A minibinder for a Tatumella fimbrial-type adhesion protein

Our target was a fimbrial-type adhesion domain-containing protein from Tatumella. The site was a patch of beta strands and neighboring loops, with a mix of small polar and hydrophobic side chains.

The target sequence: MRTVFNKKKCFTLLSTTLLMSAMTAHAAKSDSATITISGVVQDTTCQFNTDIYTTTLDSVADTAFKAVGETMSIKEVLVSFTCGSDSTGVKISVAGEVNQDGTDTTAFKDFGGSTGIALRLLASNGSTVLKPSGTSSTSKITLDSNHTGTYTFKAGYVKTADVITPGSFTSVVSLSFNYN

The starting minibinder, 72 residues long: SAIRISSLLVYKKDDGHYVGIIRIEYDPDDPEARAEAERIAESIKRWLIRRFGIAEEDIHVRDEREERRRRR

Co-folded model of the target and the binder:
Amino acid sequence: MRTVFNKKKCFTLLSTTLLMSAMTAHAAKSDSATITISGVVQDTTCQFNTDIYTTTLDSVADTAFKAVGETMSIKEVLVSFTCGSDSTGVKISVAGEVNQDGTDTTAFKDFGGSTGIALRLLASNGSTVLKPSGTSSTSKITLDSNHTGTYTFKAGYVKTADVITPGSFTSVVSLSFNYN
Amino acid sequence: SAIRISSLLVYKKDDGHYVGIIRIEYDPDDPEARAEAERIAESIKRWLIRRFGIAEEDIHVRDEREERRRRR
């Protein structure tokens, strides 16, 4: 499932990548979407092993969505962290800017130029929606013998309005540790 | 023309205040990409201010090309 977009300078003058004929057929002039998941480092117990987790969703045509609320192009985002020796487990709380396109307040805002589309963040089970409002967290994550934990988020597009306006897609998720 | 947030980092300093760093990649020879990158960075900055109370002067937006030229 790949949108072929040749943003390059290839001299294929009549590149078929100019499939502009479809109404808003592609999500963007830039054929990529970026999801940035970042953490707030707490200096008490746990620390994320990487300061930032970035993935790029595959481009998707607006016509691929059948209805508002449909999700597409789900990818996994693995985060890892290390805790102090007195920790037995931890949850990861998520937060972000709430989507303002349409009425879906469970989706994360698209900061890019596209409209009618937002980020759906899911727990590792692939079905539990993690909300931007700051009240969602993972289940308790058990640490290994080295006091290290990992967690896999799933992230994808969600259609939030009847009309999608193509553009770049960028969403941001803040992670923090929740010890209880 | 792709625009990518290559780094988004929020640190809590020893005094309890936050610092934000946004690194963004785009084609520097594409003025539309630069303008959109600036709009995206501004929107994220405003969200960081609301979410973390970070002072605007403590949010640093880095252009990937500028970062490479400035330091190692």

All structures and changes in binding were computed, and none was checked by experiment. At each step a script edited the running best, beginning with this design, which had no reliable placement on the target.

We began with I5N/S43G, which was expected to strengthen the complex. The binder now settled into a pose, with Asn5 on its first strand grazing the target's Thr34 and Thr54, and Gly43 on its helix grazing the target's Phe111. Removing the serine side chain may have made room for that ring, but such faint contacts explained little, and neither edit was tried alone. Both were carried forward.

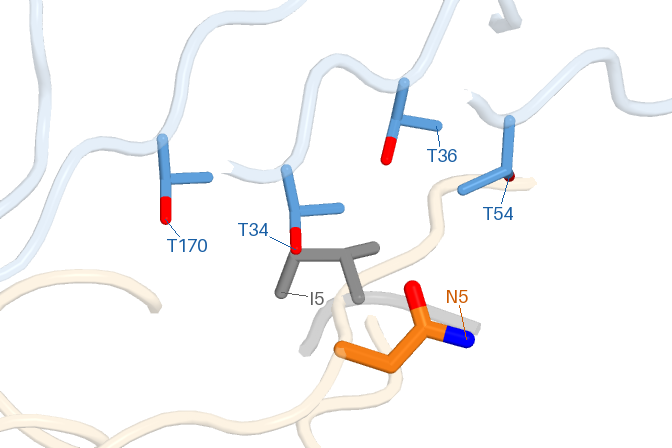
I5N near target Thr34, Thr36, Thr54 and Thr170, with the old side chain in gray, the new one in orange and target residues in blue. Dashes in these pictures mark polar contacts in a single prediction; the description keeps to bonds found in a majority of the models.

According to the structural model, N5Y/L8D/I44M decreased binding. Leu8 on the binder's first strand had made a backbone hydrogen bond to target Ser38 and rested against target Val172, while Ile44 on the helix had covered target Phe111 and Val172. The variant could not be placed reliably. A charged aspartate in that greasy patch was a plausible cause, though the other edits may have contributed. We stayed with the running best.

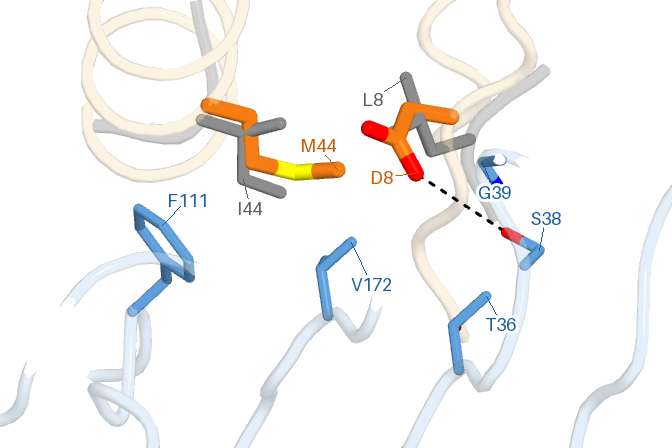
L8D and I44M with target Thr36, Ser38, Gly39, Phe111 and Val172.

Upon E36D/F52A, both in the binder's helix, the complex was predicted to form far less readily, and the pose became uncertain. Glu36 had hydrogen-bonded to target Ser168 and the backbone of target Gly113, while Phe52 had brushed target Val41 and Ser174. Aspartate keeps the charge but is one carbon shorter, so it may have fallen short of those partners, and alanine removed a whole ring. The pair was dropped.

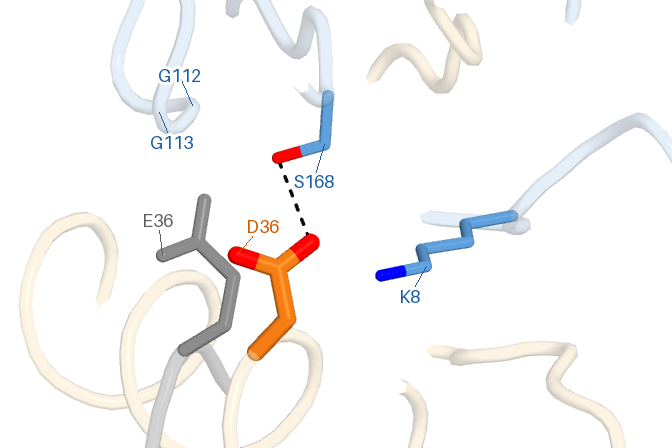
E36D with target Gly112, Gly113 and Ser168.

Introduced alone into the binder's second strand, Y18L was a setback for predicted binding and was discarded. Tyr18 had only skimmed target Val41, yet with leucine there was no dependable pose. That contact hardly explained the loss; perhaps the tyrosine supported the binder's own fold.

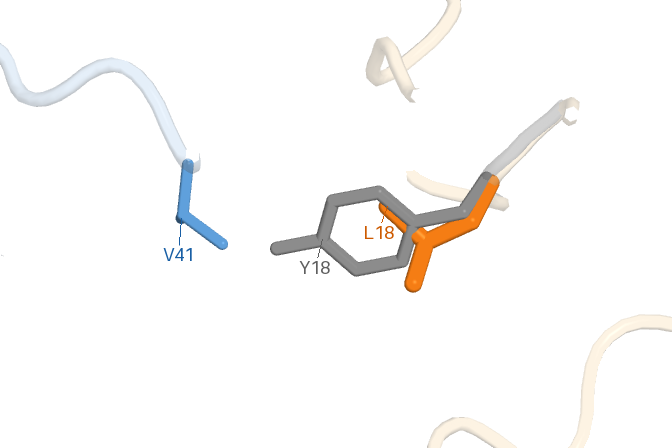
Y18L beside target Val41, overlaid on the earlier pose.

Next came I44T/R51Q in the helix: likely a far poorer binder than the running best, with no clear modelled position, and not kept. Binder Ile44 had lain against target Phe111 and Val172, whereas Arg51 had only just reached target Ala95. Threonine is branched like isoleucine but smaller and polar, so poorer hydrophobic packing was the more natural suspect.

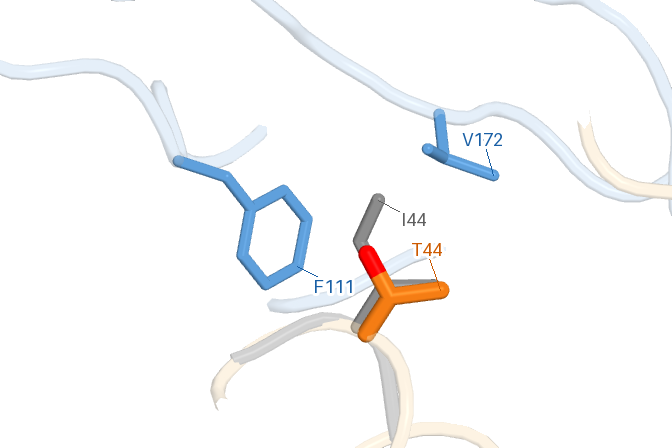
I44T with target Phe111 and Val172, overlaid on the earlier pose.

The edits I3D/R51L made the modelled binder much less sticky toward the target. Ile3, in a binder loop, had lightly touched target Ser32 and Ser168, much as Arg51 on the helix had touched target Ala95. Afterward no pose could be trusted. Those marginal contacts did not account for so large a loss, and both edits were left behind.

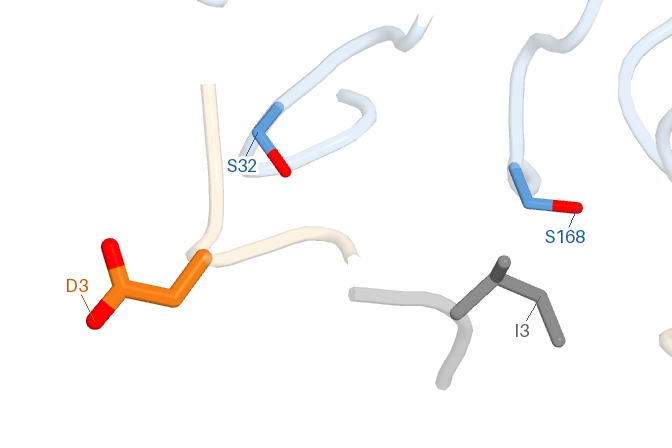
I3D with target Ser32 and Ser168, overlaid on the earlier pose.

The following step, Y11R/F52Y, was expected to strengthen the complex. Position 11 on the binder's first strand had no lasting target contact before or after. On the helix, Phe52 had merely brushed target Val41 and Ser174, but Tyr52 leaned on target Val40 and hydrogen-bonded to Ser174. A ring tipped with a hydroxyl suits a spot where a valine and a serine sit together, although the gain belonged to the pair. Both joined the running best.

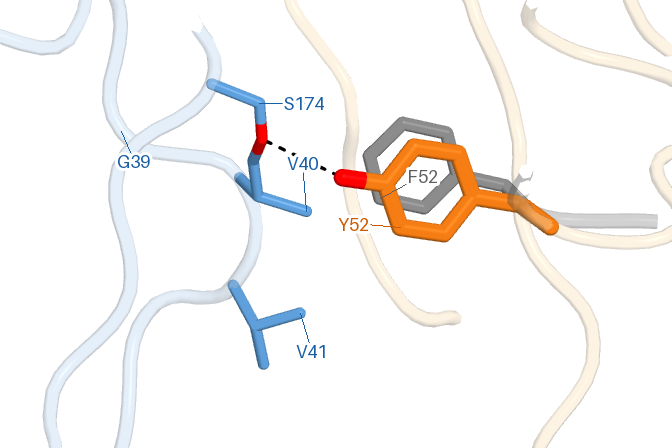
F52Y with target Gly39, Val40, Val41 and Ser174.

According to the model, R11E/I44F sharply decreased binding, so it was set aside. Binder position 11 reversed its charge but still made no regular contact. Phe44 met target Phe111 and Val172 as isoleucine had, but the binder's Trp47 lost its hold on Val172, even as its Ser6 gained a hydrogen bond to target Thr170. The bulkier ring may have crowded out the tryptophan one helical turn away.

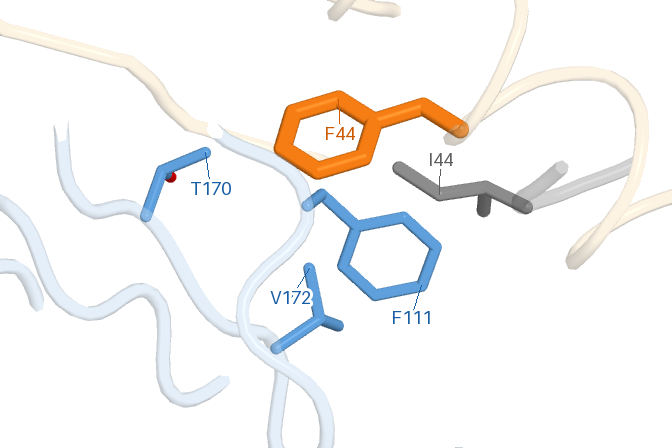
I44F with target Phe111, Thr170 and Val172.

Upon I3L/V10M/Y18I, the complex was computed to form far less readily, without a settled pose. In the binder, Val10 on the first strand had sat against target Val40, Ile3 had grazed target Ser32, Ser168 and Thr170, and Tyr18 by now had no persistent contact. Trading a strand-favoring valine for a long, flexible methionine may have hurt, but the three effects could not be separated. None was retained.

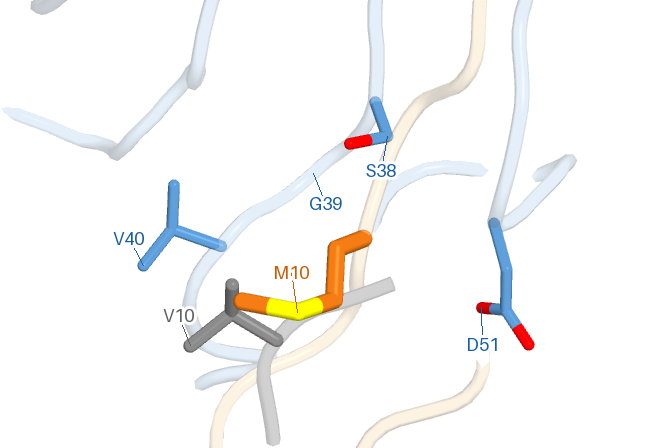
V10M with target Ser38, Gly39, Val40 and Asp51, overlaid on the earlier pose.

Introduced into a binder loop, D14K was about neutral for predicted binding. Neither aspartate nor lysine held on to the target. Backbone hydrogen bonds appeared elsewhere, from binder Ile3 to target Ser32 and from binder Val10 to target Val41, but brought no clear advantage, and the running best stood.

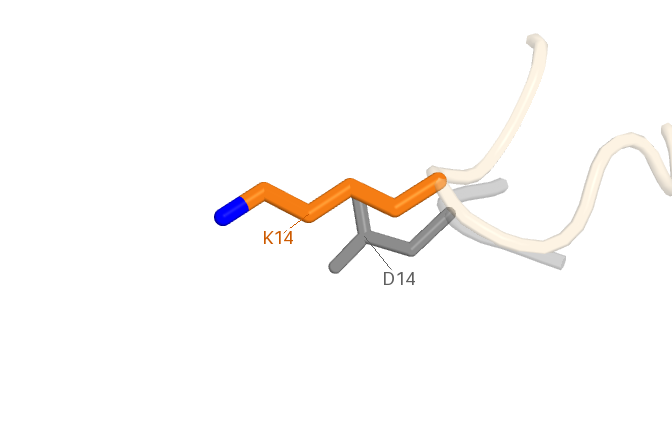
D14K, with no target residue near enough to be drawn.

Then S6Q/I40A: by prediction, a poorer binder than the running best. On the binder's first strand, Gln6 kept the backbone hydrogen bond to target Thr36 and reached target Thr170, but gave up serine's side-chain bond to Thr36. On the helix, Ile40 had spanned target Phe111, Gly112 and Thr170, whereas Ala40 reached only Phe111. Either the missing bond or the thinner packing could have been responsible, and we kept neither edit.

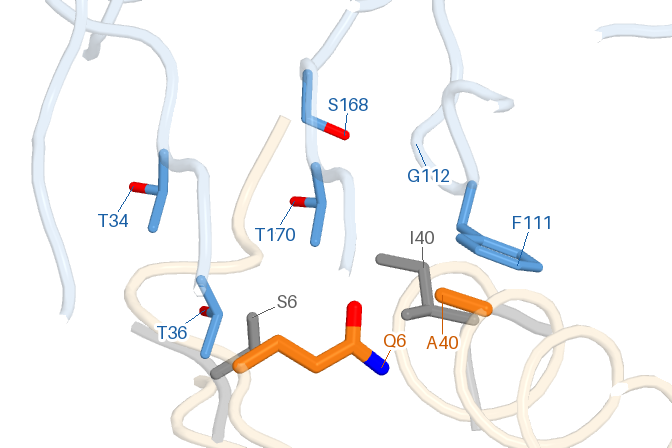
S6Q and I40A with target Thr36, Phe111, Gly112 and Thr170.

On its own, R11N left the modelled binder less sticky, so arginine stayed. Neither side chain consistently touched the target, yet the binder's Val10 and Tyr52 both came away from target Val40, while its Leu8 gained packing and a backbone hydrogen bond with target Gly39. The effect looked indirect. Asparagine is a relatively poor strand former and may have changed how this segment lay.

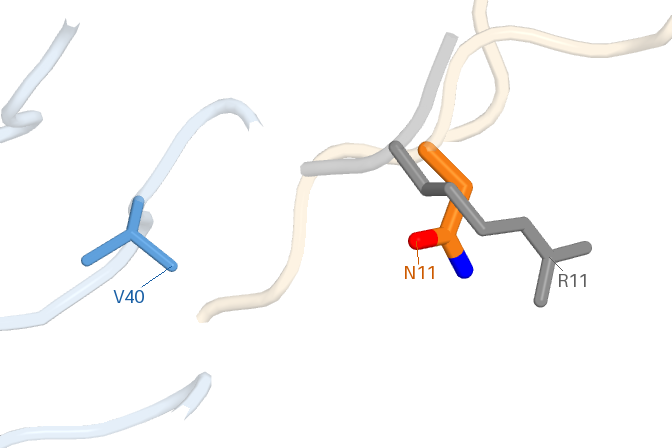
R11N near target Val40.

The combination R4Y/I44L/R50V was expected to weaken the complex greatly. Tyr4 on the binder's first strand preserved a backbone hydrogen bond to target Thr34, and Leu44 still met target Phe111 and Val172. Further along the helix, however, Val50 could not replace the salt bridge from Arg50 to target Glu97. The binder moved, and its Trp47 left target Ala95. The lost charge pair and the altered shape at position 44 were both plausible causes. This variant was dropped.

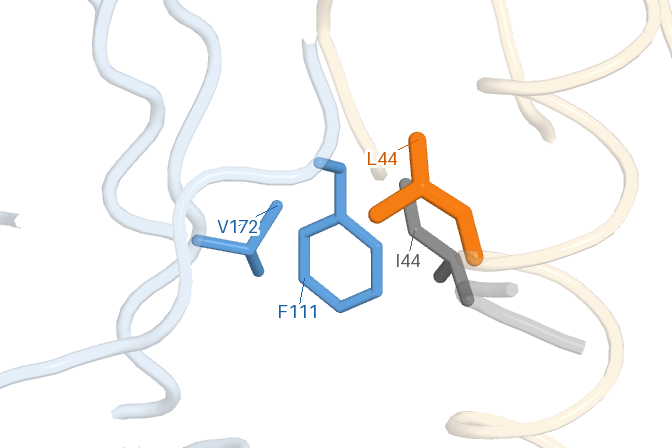
I44L with target Phe111 and Val172.

According to the structural model, V10I increased binding. Valine on the binder's first strand had rested on target Val40; isoleucine rested on target Gly39, and the binder's Trp47 picked up contact with target Ser174. Isoleucine adds a carbon while keeping the branching near the backbone that methionine lacks, which may have helped it fill the space over a glycine. The edit was carried forward.

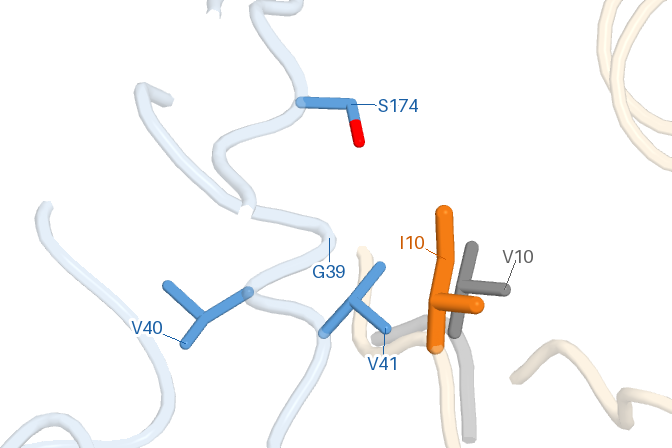
V10I with target Gly39, Val40, Val41 and Ser174.

Upon N5V/G20A/R51F, the complex was predicted to form more readily. Where binder Asn5 had grazed target Thr34 and Thr54, Val5 nestled against target Thr36 and Thr170 and made a backbone hydrogen bond to Thr36. Binder Phe51 covered target Ala95 and Gly134, where arginine had scarcely reached Ala95. Position 20, on the second strand, stayed out of the interface.

The pose also moved. The binder's Ile10 and Lys12 now paired backbone to backbone with target Val41, its Arg11 leaned on that valine, and Ile10 lay against target Val40. In exchange, binder Ser6 lost its backbone bond to target Thr36, Leu9 left target Ile52, and Trp47 left target Ser174. Added nonpolar packing and longer strand pairing probably outweighed those losses, though no single edit could take the credit. All three were kept.

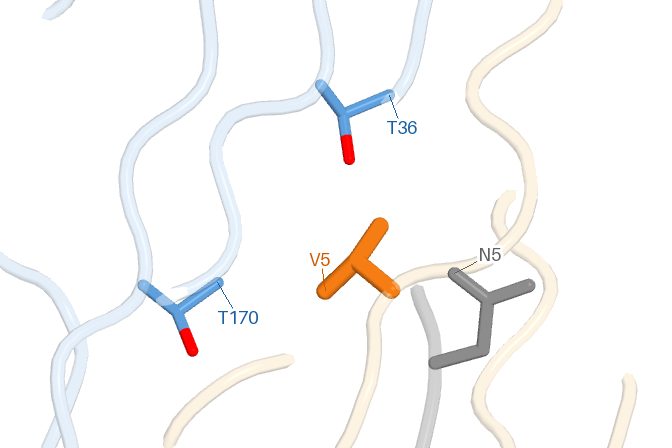
N5V with target Thr36 and Thr170, the old binder overlaid on the new pose.

Introduced into this binder, S7A/D14K was roughly neutral for computed binding. Ala7 on the first strand sat against target Ile52 as serine had, suggesting that the hydroxyl was dispensable. In the loop, Lys14 removed the close approach of like charges between binder Asp14 and target Asp43, but found no stable partner. Binder Leu9 also regained target Ile52. The running best remained unchanged.

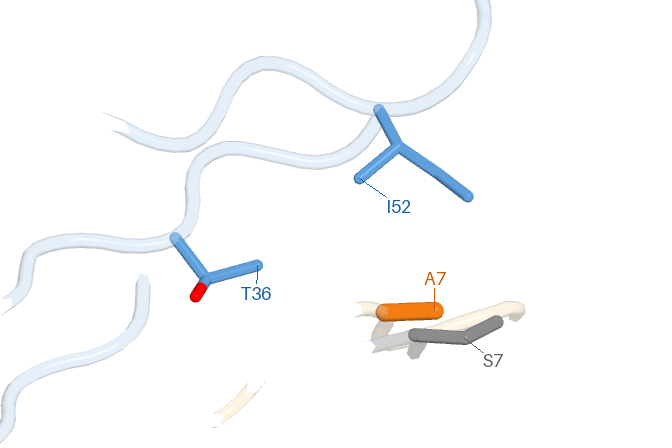
S7A with target Thr36 and Ile52.

Then came I10Y/R50K: likely a far poorer binder in the model, and not adopted. Lys50 on the helix kept the salt bridge to target Glu97, but Tyr10 lost isoleucine's packing with target Val40 and its backbone bond to target Val41. As the binder shifted, its Val5 left target Thr170 and its Leu8 lost target Ser38 and Val172. The large ring probably disrupted the strand pairing, though a cost from lysine could not be excluded.

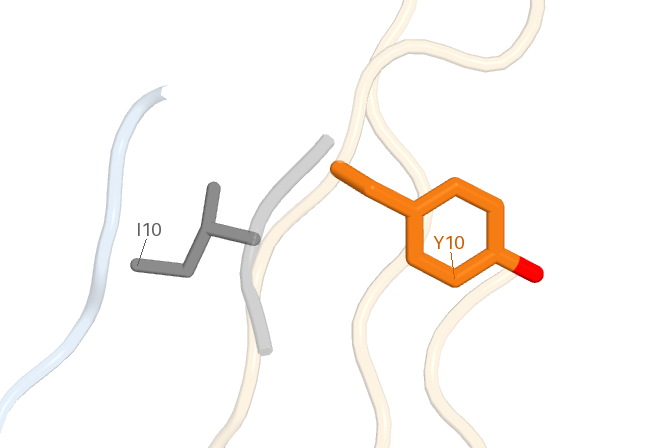
I10Y, the old binder overlaid on the new pose, with no target residue near enough to be drawn.

The overall best carried I5V/V10I/Y11R/G20A/S43G/R51F/F52Y relative to the start. It was predicted to bind far better, with a confidently modelled interface.

Its sequence: SAIRVSSLLIRKKDDGHYVAIIRIEYDPDDPEARAEAERIAEGIKRWLIRFYGIAEEDIHVRDEREERRRRR

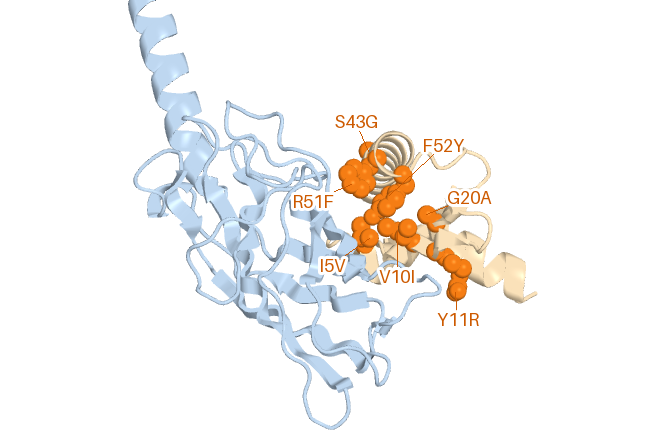
The whole final complex, with the target in pale blue, the binder in pale orange and side chains that differ from the start as orange spheres.

So what did this target want? The predictions favored a binder strand hydrogen-bonded through its backbone along target Thr36, Ser38 and Val41, with branched hydrophobic side chains at binder Val5, Leu8 and Ile10, and arginine over asparagine at position 11. Beside it, they favored a helix whose Ile40, Ile44 and Trp47 covered the target surface around Phe111, Thr170, Val172 and Ala95, with the rings of binder Phe51 and Tyr52 extending that cover to target Gly134 and Val40. Polar links completed the interface: binder Glu36 to target Gly113 and Ser168, Trp47 to the backbone of target Gly96, Arg50 to target Glu97, and Tyr52 to target Ser174.

The predictions went against binders with a charge at position 8, methionine or tyrosine at 10, shorter side chains at 36 or 40, no positive charge at 50, or any tested replacement of Ile3, Tyr18 or Ile44. Most of those warnings came from combined edits, so they remained inferences. Taken together, they favored matching the shape of each hydrophobic side chain to its spot while preserving the strand pairing and the polar links around it.